Q: The target is a halobacterial output domain-containing protein from Halobacteria.

Target sequence: MERELQPSVAVVEAVARAEGTDPMALDPSLYRAIDPDALDRLVESADEELTVEFTFAGYTVRVDGFGDVTLSPSDRTSGSSNQPKRSCNGVR

Starting nanobody, numbered sequentially rather than by an antibody scheme: QVQLQESGGGLVQPGGSLRLSCAASGTPIERLVLGWYRQAPGKERELVASIYGGDNPQYAESVEGRFTISRDNVKNTLYLQMNSLKPEDTAMYYCRDKQYNSWGQGTQVTVSS

Predicted complex (target, then binder):
């Protein structure tokens, strides 16, 4: 993925492709997981050794210093979660 | 955070054209995932056009071939060129960014026979 596509946009498009859906139809918006502007500025200023990792839309998202995005499923592996990631209210 | 401001709406005769603008501030437009929505009275908002991934536009079937979405990163502005307007295009038109789930205030387009 080339640098002309901002990392924050690349994240949304990668998740949308993995979900088989239009980026405008994704829920939640990226801002709920990470500030898109902050992510893009961080990658722009970073050297090649940066890695940013966060959970978004049921995926563990990893962005490197080149802006390349890697996804792995997060919420669909229910046996590996120690607690709700989205603060879903099973807790009083 | 991003602020979106639409302009360019108005009253136009069927077959006419309008160009809507959505000025973005607070963040560069290339960091946004953008689309135009519209809402006619008594109806739900519907996606009309979107643009993402290297300026790859997508359109609702009802406007395909008549509307063109584009953006200008220097002016930080999203556009919707609307040609061959029909009375059913009458609606409040909204600019939306999916990254922050932000909406503009809307601009009215009225196509009167």
């Amino acid at each position: 993925m080339e640098r002309e596509l901002q990392p924050s946009v690349a994240v949304v498009e990668a998740v949308a492709r993995a979900e088989g859906t239009d980026p405008m139809a994704l829920d939640p918006s990226l801002y709920r997981a990470i500030d898109p502007d902050a992510l893009d500025r961080l990658v722009e200023s970073a050297d090649e050794e940066l890695t940013v990792e966060f959970t978004f839309a049921g995926y563990t998202v990893r962005v490197d210093g080149f802006g390349d995005v890697t996804l792995s499923p997060s919420d669909r592996t229910s046996g590996s979660s120690n607690q709700p990631k989205r603060s879903c209210n099973g807790v009083r | 955070q991003v602020q979106l401001q639409e302009s360019g709406g108005g009253l136009v005769q069927p077959g006419g054209s309008l160009r809507l603008s959505c000025a973005a501030s607070g963040t560069p437009i290339e960091r946004l995932v953008l689309g135009w929505y519209r809402q006619a009275p008594g109806k739900e908002r519907e996606l009309v056009a979107s643009i993402y991934g290297g300026d790859n536009p997508q359109y609702a079937e009802s406007v395909e071939g008549r509307f063109t979405i584009s953006r200008d990163n220097v002016k930080n502005t999203l556009y919707l060129q609307m040609n061959s307007l029909k009375p059913e295009d009458t609606a409040m038109y909204y600019c939306r960014d999916k990254q922050y789930n932000s909406w503009g205030q809307g601009t009215q387009v009225t196509v009167s026979s």

A: All structures and binding outcomes here are computed predictions, and none has been measured.

Q: Does the mutant with tryptophan in place of Tyr52 and aspartate in place of Asn101 damage the interface?

A: No, it likely benefits binding greatly. In CDR2, Tyr52 rests against the target's Glu13 and Pro23, and the larger tryptophan also reaches Ala16 and Asp22. Position 101 in CDR3 only grazes target Ser29 either way. The broader ring is a plausible contributor, but neither substitution is tested alone. Both enter the running best.

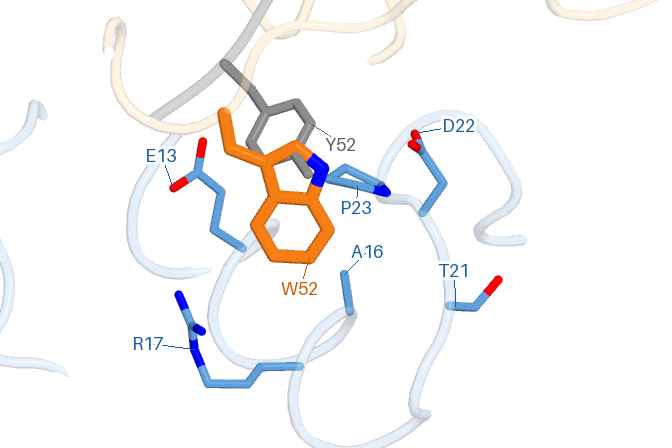
Tryptophan (orange) in place of Tyr52 (gray), with target residues including Glu13, Ala16, Asp22 and Pro23 in blue. Here and below, any dashes link polar atoms that lie close in one sampled model; the text goes by what most predictions agree on, which may be fewer bonds.

Q: Do phenylalanine in place of Val33 and asparagine in place of Gly53 strengthen or weaken the complex?

A: They are predicted to weaken it sharply. In CDR1, phenylalanine keeps valine's contacts with target Val9 and Val12 and adds Glu13 and Pro23. In CDR2, however, asparagine loses glycine's backbone hydrogen bond to target Glu13. The binder's Arg31 also loses its salt bridge to target Asp37, so the added bulk may shift the fit.

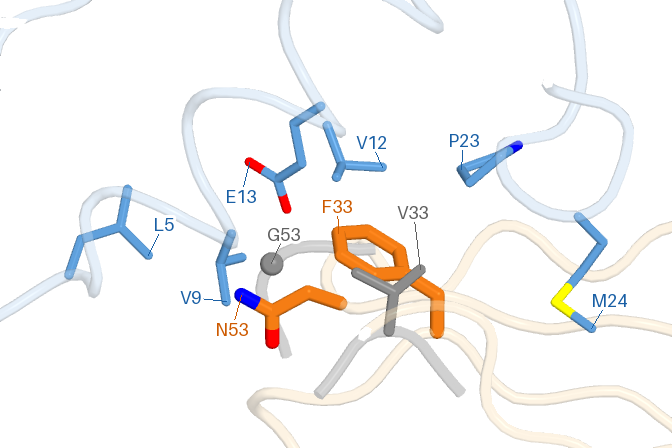
Phenylalanine in place of Val33 and asparagine in place of Gly53, near target Val9, Val12, Glu13 and Pro23.

Q: Is threonine in place of Gly53, with tyrosine in place of Lys98, a neutral change for binding?

A: No, it is predicted to be detrimental. Threonine touches target Leu5 but gives up the backbone bond to Glu13. In CDR3, tyrosine keeps lysine's contacts with target Met24 and Leu26, reaches Val12, Pro28 and Phe56, and hydrogen-bonds to the backbone of Pro28 instead of Leu26. A cost at position 53 may outweigh that extra packing.

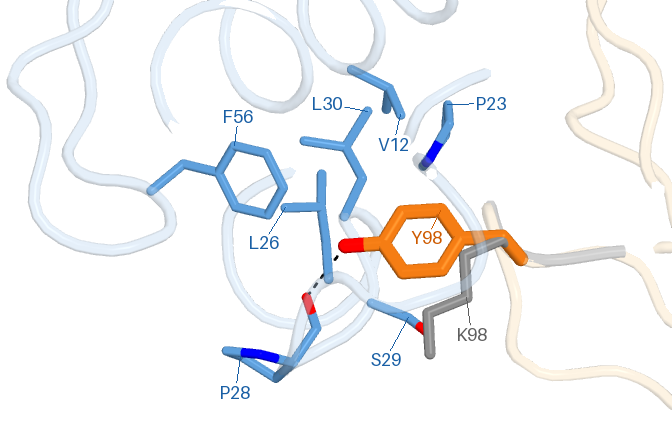
Tyrosine in place of Lys98, near target Val12, Leu26, Pro28 and Phe56.

Q: Indicate whether threonine in place of Gln99 raises, lowers or preserves binding.

A: It lowers predicted binding substantially. Gln99 in CDR3 hydrogen-bonds to both the side chain and the backbone of target Ser8. Threonine retains the backbone pairing with target Tyr31 and the contact with Pro36, but loses Ser8, probably because it is too short. The binder's neighbouring Tyr100 also loses its hydrogen bond to target Asp35.

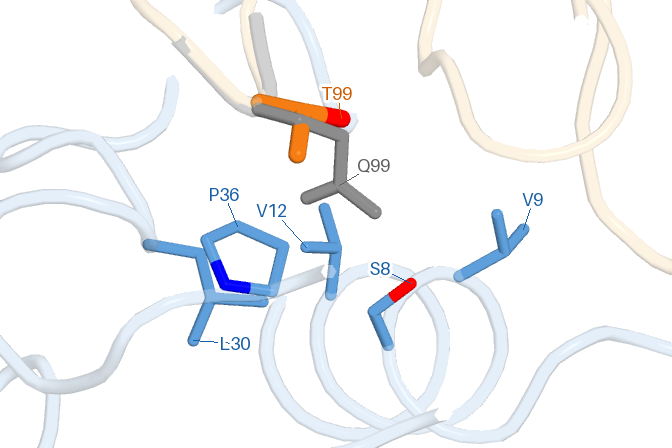
Threonine in place of Gln99, near target Ser8, Val9 and Pro36.

Q: Tell me if leucine in place of Gly53, with arginine in place of Tyr100, compromises binding.

A: Yes, predicted binding is badly compromised. Leucine keeps the backbone bond to target Glu13 and adds contact with Leu5. Arginine forms a salt bridge with target Asp37 but loses tyrosine's contact with Tyr31 and its hydrogen bonds to Asp35 and the Asp37 backbone. The binder's Arg31 meanwhile loses its own bridge to Asp37, so the new charge pair may merely replace an old one.

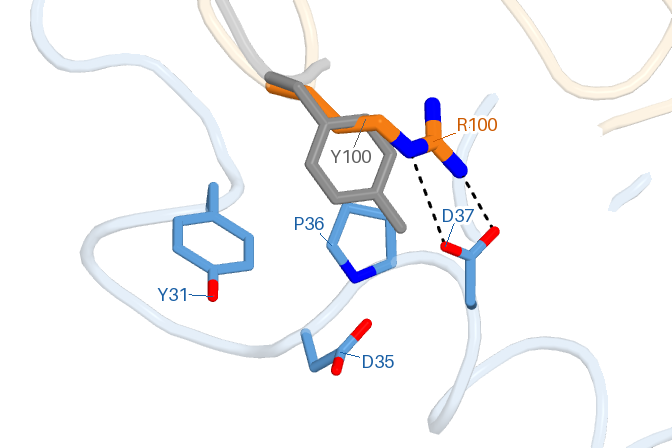
Arginine in place of Tyr100, near target Tyr31, Asp35, Pro36 and Asp37.

Q: Would lysine in place of Arg31 and threonine in place of Ser50 damage the interface?

A: No, they likely benefit binding, and both join the running best. In CDR1, lysine keeps target Gln6 and the Asp37 salt bridge. It gives up Asp40 and the Glu44 bridge, but avoids arginine's closeness to the target's positive Arg41. In CDR2, threonine preserves serine's hydrogen bond to target Asp22 and, with an extra methyl group, settles against Asp22, Pro23 and Met24. The binder's Gln58 gains a bond to Asp22 too. Less repulsion, better packing or both could be responsible.

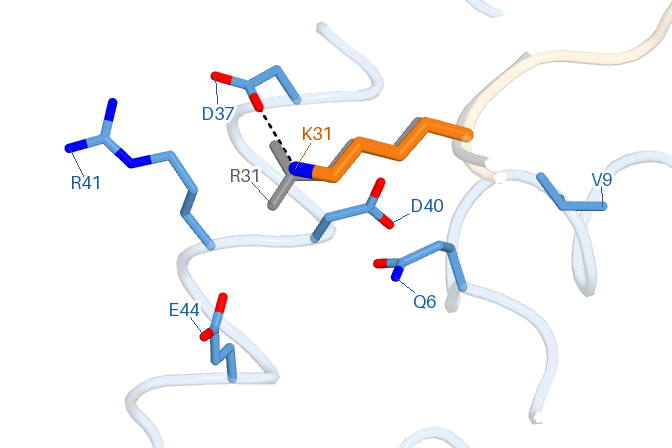
Lysine in place of Arg31, near target Gln6, Asp37, Arg41 and Glu44.

Q: Does serine in place of Tyr100 strengthen or weaken the complex?

A: It weakens the modelled complex severely. Tyrosine lies against target Tyr31 and Pro36 and hydrogen-bonds to the Asp37 backbone. The mutant cannot be placed reliably on the target, so its contacts are unknown. Serine retains a hydroxyl, but presumably lacks the reach and ring surface this site needs.

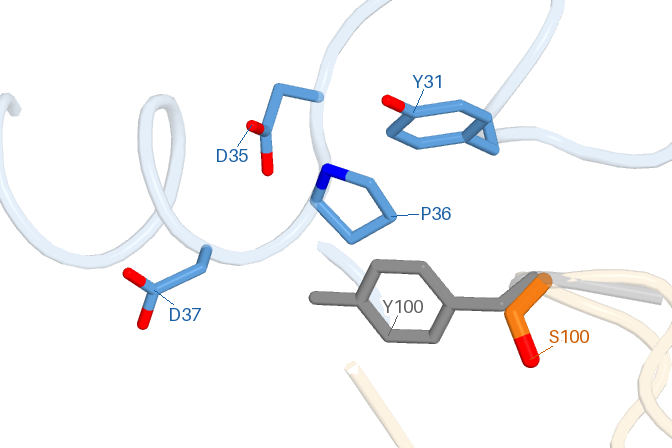
Serine in place of Tyr100, laid onto the earlier design's pose beside target Tyr31, Asp35, Pro36 and Asp37.

Q: Is phenylalanine in place of Lys98 neutral as far as binding goes?

A: No, it is predicted to be beneficial, and this mutant becomes the running best. Lysine touches target Met24, Leu26 and Ser29. Phenylalanine keeps those contacts and the backbone bond to Ser29, and extends to Val12, Pro28, Leu30 and Phe56. Filling this largely hydrophobic pocket appears to be worth more than lysine's lost hydrogen bond to the Leu26 backbone.

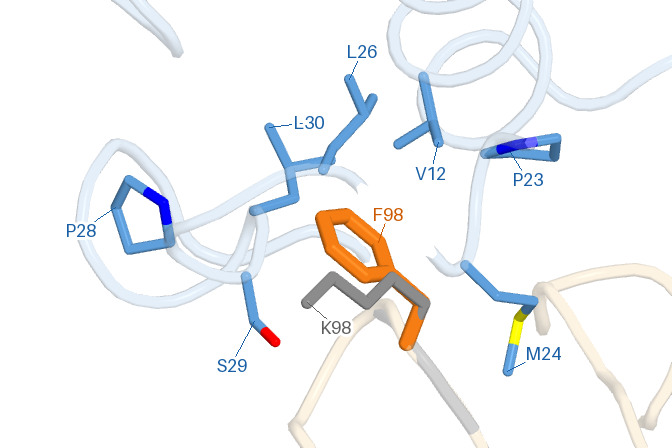
Phenylalanine in place of Lys98, near target Val12, Met24, Leu26, Pro28 and Leu30.

Q: Do serine in place of Lys31 and proline in place of Leu34 raise, lower or preserve binding?

A: They are expected to lower it greatly. Serine trades lysine's contact with target Gln6 and salt bridge with Asp37 for a hydrogen bond to Asp40. Position 34 in CDR1 only brushes target Met24 before and after, but proline may distort the binder's backbone. Consistent with that, the binder's framework Tyr37 loses its hydrogen bond to the Met24 backbone.

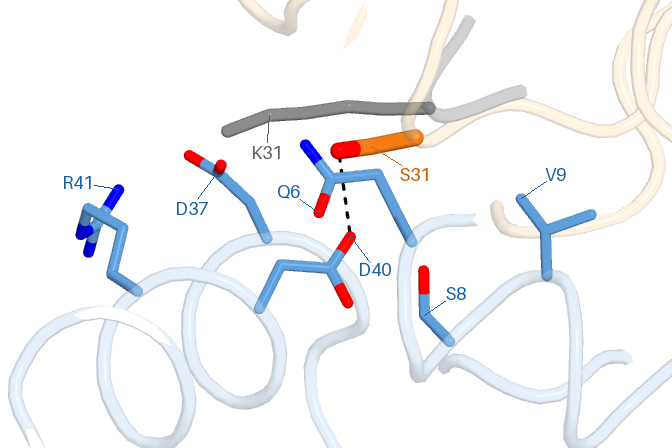
Serine in place of Lys31, near target Gln6, Asp37 and Asp40.

Q: Tell me if tyrosine in place of Leu34, with isoleucine in place of Phe98, compromises binding.

A: Yes, computed binding is heavily compromised. No trustworthy bound arrangement emerges, so contacts cannot explain the result. Isoleucine may fill the target's hydrophobic pocket less well than phenylalanine, or tyrosine may disturb the nanobody at a position that scarcely meets the target.

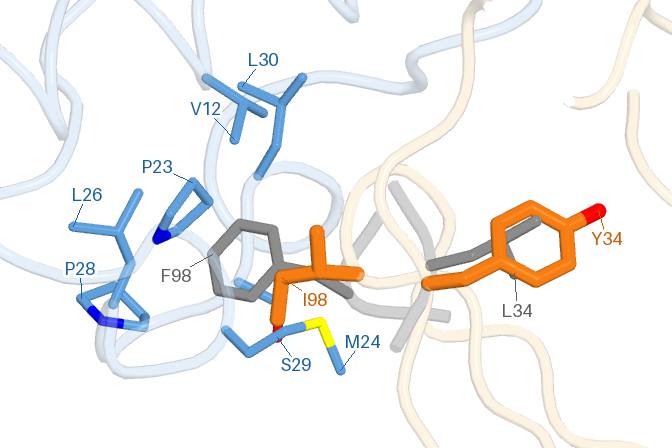
Isoleucine in place of Phe98 and tyrosine in place of Leu34, with target Val12, Met24, Leu26 and Leu30.

Q: Can you tell me whether arginine in place of Leu32 and valine in place of Phe98 damage the interface?

A: Yes, binding likely suffers greatly. Valine touches target Val12, Pro23 and Met24 but loses the rest of phenylalanine's pocket and the backbone bond to Ser29, which suggests that size matters as well as hydrophobicity. Position 32 in CDR1 remains marginal to the interface, although the adjacent Lys31 loses its salt bridge to target Asp37. Either substitution could contribute.

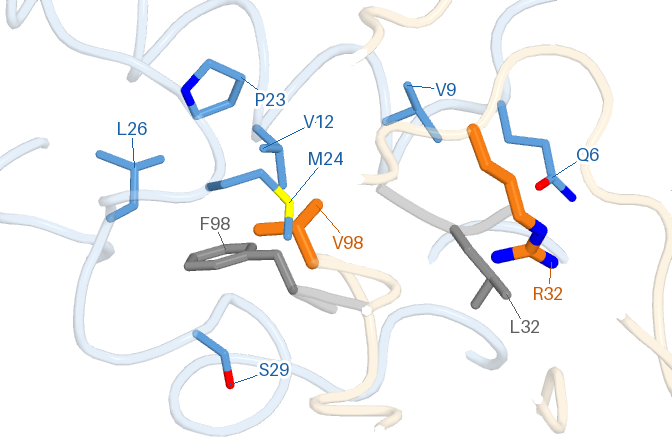
Valine in place of Phe98 and arginine in place of Leu32, near target Gln6, Val9, Val12 and Met24.

Q: Does threonine in place of Val33 strengthen or weaken the complex?

A: It weakens it, by prediction. Valine nestles against target Val9, Val12 and Pro23, whereas threonine keeps only Pro23. The side chains have similar shapes, so the likely cost is putting a hydroxyl where a methyl group meets a nonpolar surface.

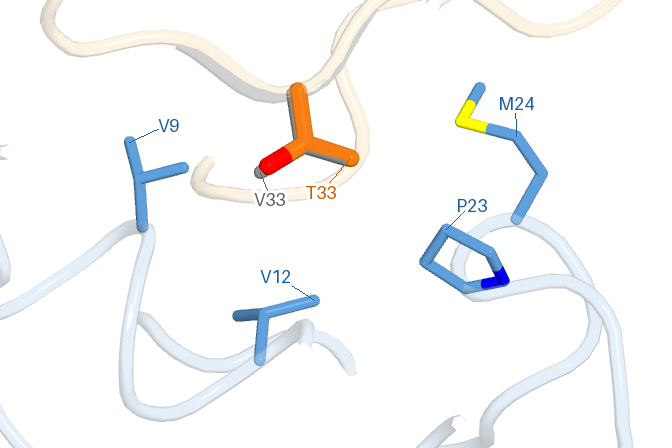
Threonine in place of Val33, near target Val9, Val12, Pro23 and Met24.

Q: Is isoleucine in place of Val33, with leucine in place of Arg96, a neutral change?

A: No, it is predicted to be highly detrimental. In the running best, Arg96 of CDR3 lies against target Met24 and hydrogen-bonds to its backbone, a bond that leucine's side chain cannot make. Isoleucine might also crowd valine's site. The mutant's position on the target is too uncertain to confirm either idea.

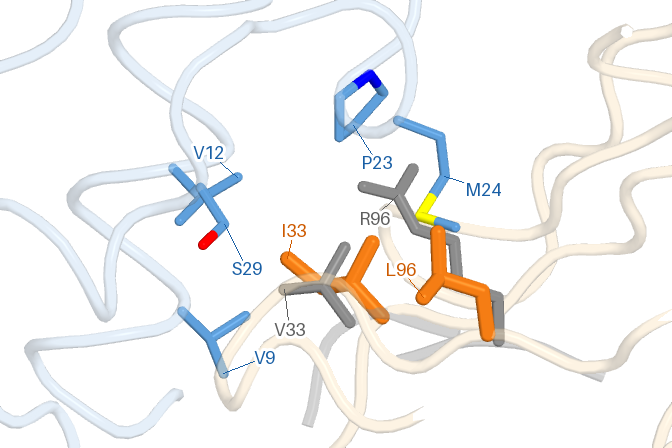
Isoleucine in place of Val33 and leucine in place of Arg96, with target Val9, Val12, Pro23 and Met24.

Q: Indicate whether tyrosine in place of Gly53 and isoleucine in place of Tyr100 raise, lower or preserve binding.

A: They lower predicted binding steeply, and there is no dependable model of the new contacts. Isoleucine lacks tyrosine's ring and hydroxyl for the site formed by target Tyr31, Pro36 and Asp37. A large ring at position 53 may also fit poorly beside target Glu13. The effects cannot be separated.

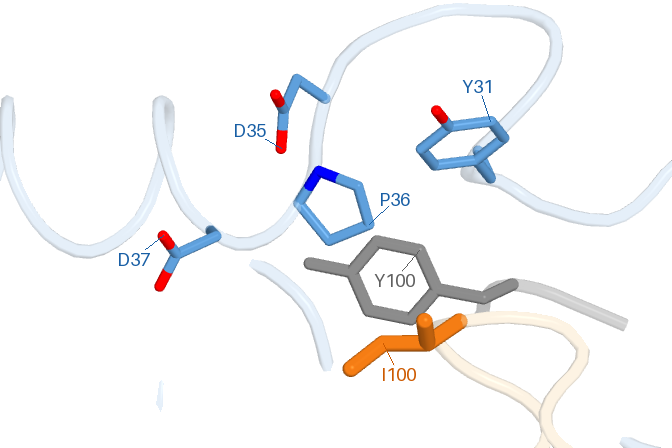
Isoleucine in place of Tyr100, with target Tyr31, Asp35, Pro36 and Asp37.

Q: Does aspartate in place of Leu34, with glutamate in place of Phe98, compromise binding?

A: Yes, binding is expected to be severely compromised. Glutamate retains target Met24 and Ser29 but loses the remaining pocket contacts, as might be expected of a charge in nonpolar surroundings. Aspartate, like leucine, only skims target Met24, though it could unsettle the nanobody's fold. The binder's Lys31 also loses its bridge to target Asp37.

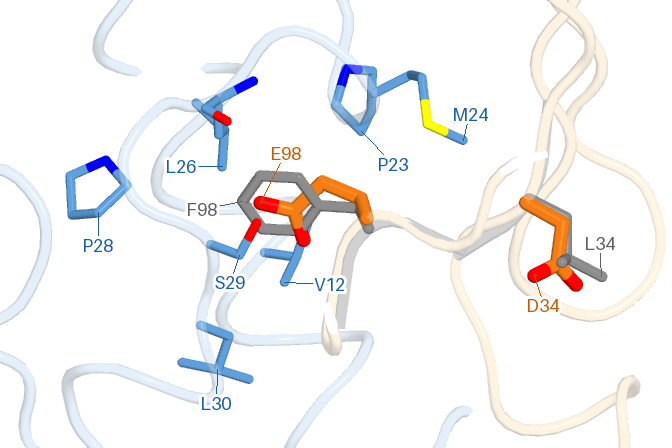
Glutamate in place of Phe98 and aspartate in place of Leu34, near target Val12, Met24, Leu26 and Ser29.

Q: Would aspartate in place of Trp52 damage the interface?

A: Yes, binding likely suffers a great deal. In the running best, tryptophan covers target Glu13, Ala16, Arg17 and Pro23. Aspartate loses all that packing and brings a negative charge close to Glu13, probably adding repulsion to the loss of buried surface.

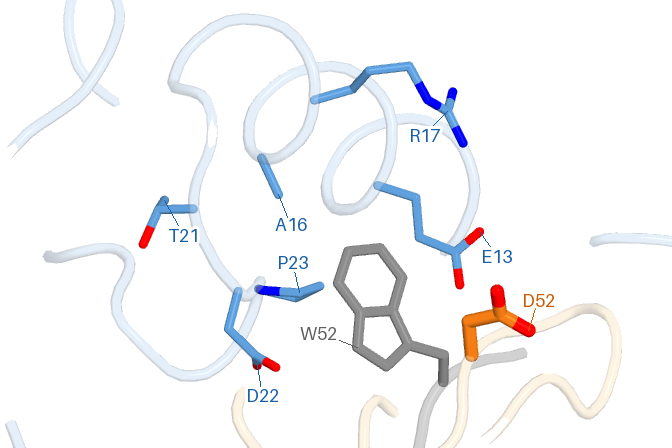
Aspartate in place of Trp52, near target Glu13, Ala16, Arg17 and Pro23.

Q: Which design is best overall?

A: It is the one with lysine in place of Arg31, threonine in place of Ser50, tryptophan in place of Tyr52, phenylalanine in place of Lys98 and aspartate in place of Asn101. It is predicted to bind far better than the starting nanobody, with a confidently modelled interface.

Final sequence: QVQLQESGGGLVQPGGSLRLSCAASGTPIEKLVLGWYRQAPGKERELVATIWGGDNPQYAESVEGRFTISRDNVKNTLYLQMNSLKPEDTAMYYCRDFQYDSWGQGTQVTVSS

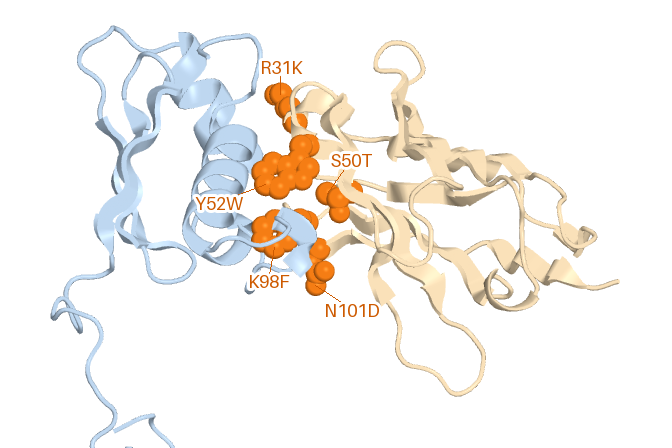
The whole final complex, with the target pale blue, the binder pale orange and the side chains that differ from the start as orange spheres.

Q: What does this target want from a binder?

A: The predictions favor aromatic side chains at binder positions 52, 98 and 100, each supported by a single substitution. Trp52 covers the target between Glu13 and Pro23, Phe98 fills the hydrophobic pocket around target Val12, Leu26 and Phe56, and Tyr100 meets target Tyr31 and Pro36. They also favor small, nonpolar Val33 against target Val9 and Val12, and Gln99, long enough to hydrogen-bond to target Ser8.

The evidence is less direct for Lys31 pairing with target Asp37, Thr50 bonding to target Asp22 and Arg96 holding the target's Met24 backbone, because those positions change only alongside others.

The predictions argue against negative charge at binder position 52, a polar group at 33 and short side chains at 99 or 100. Mutants that replace Gly53 or Leu34, or put a smaller aliphatic or acidic residue at 98, also fare poorly, though always with a second substitution that may share the blame.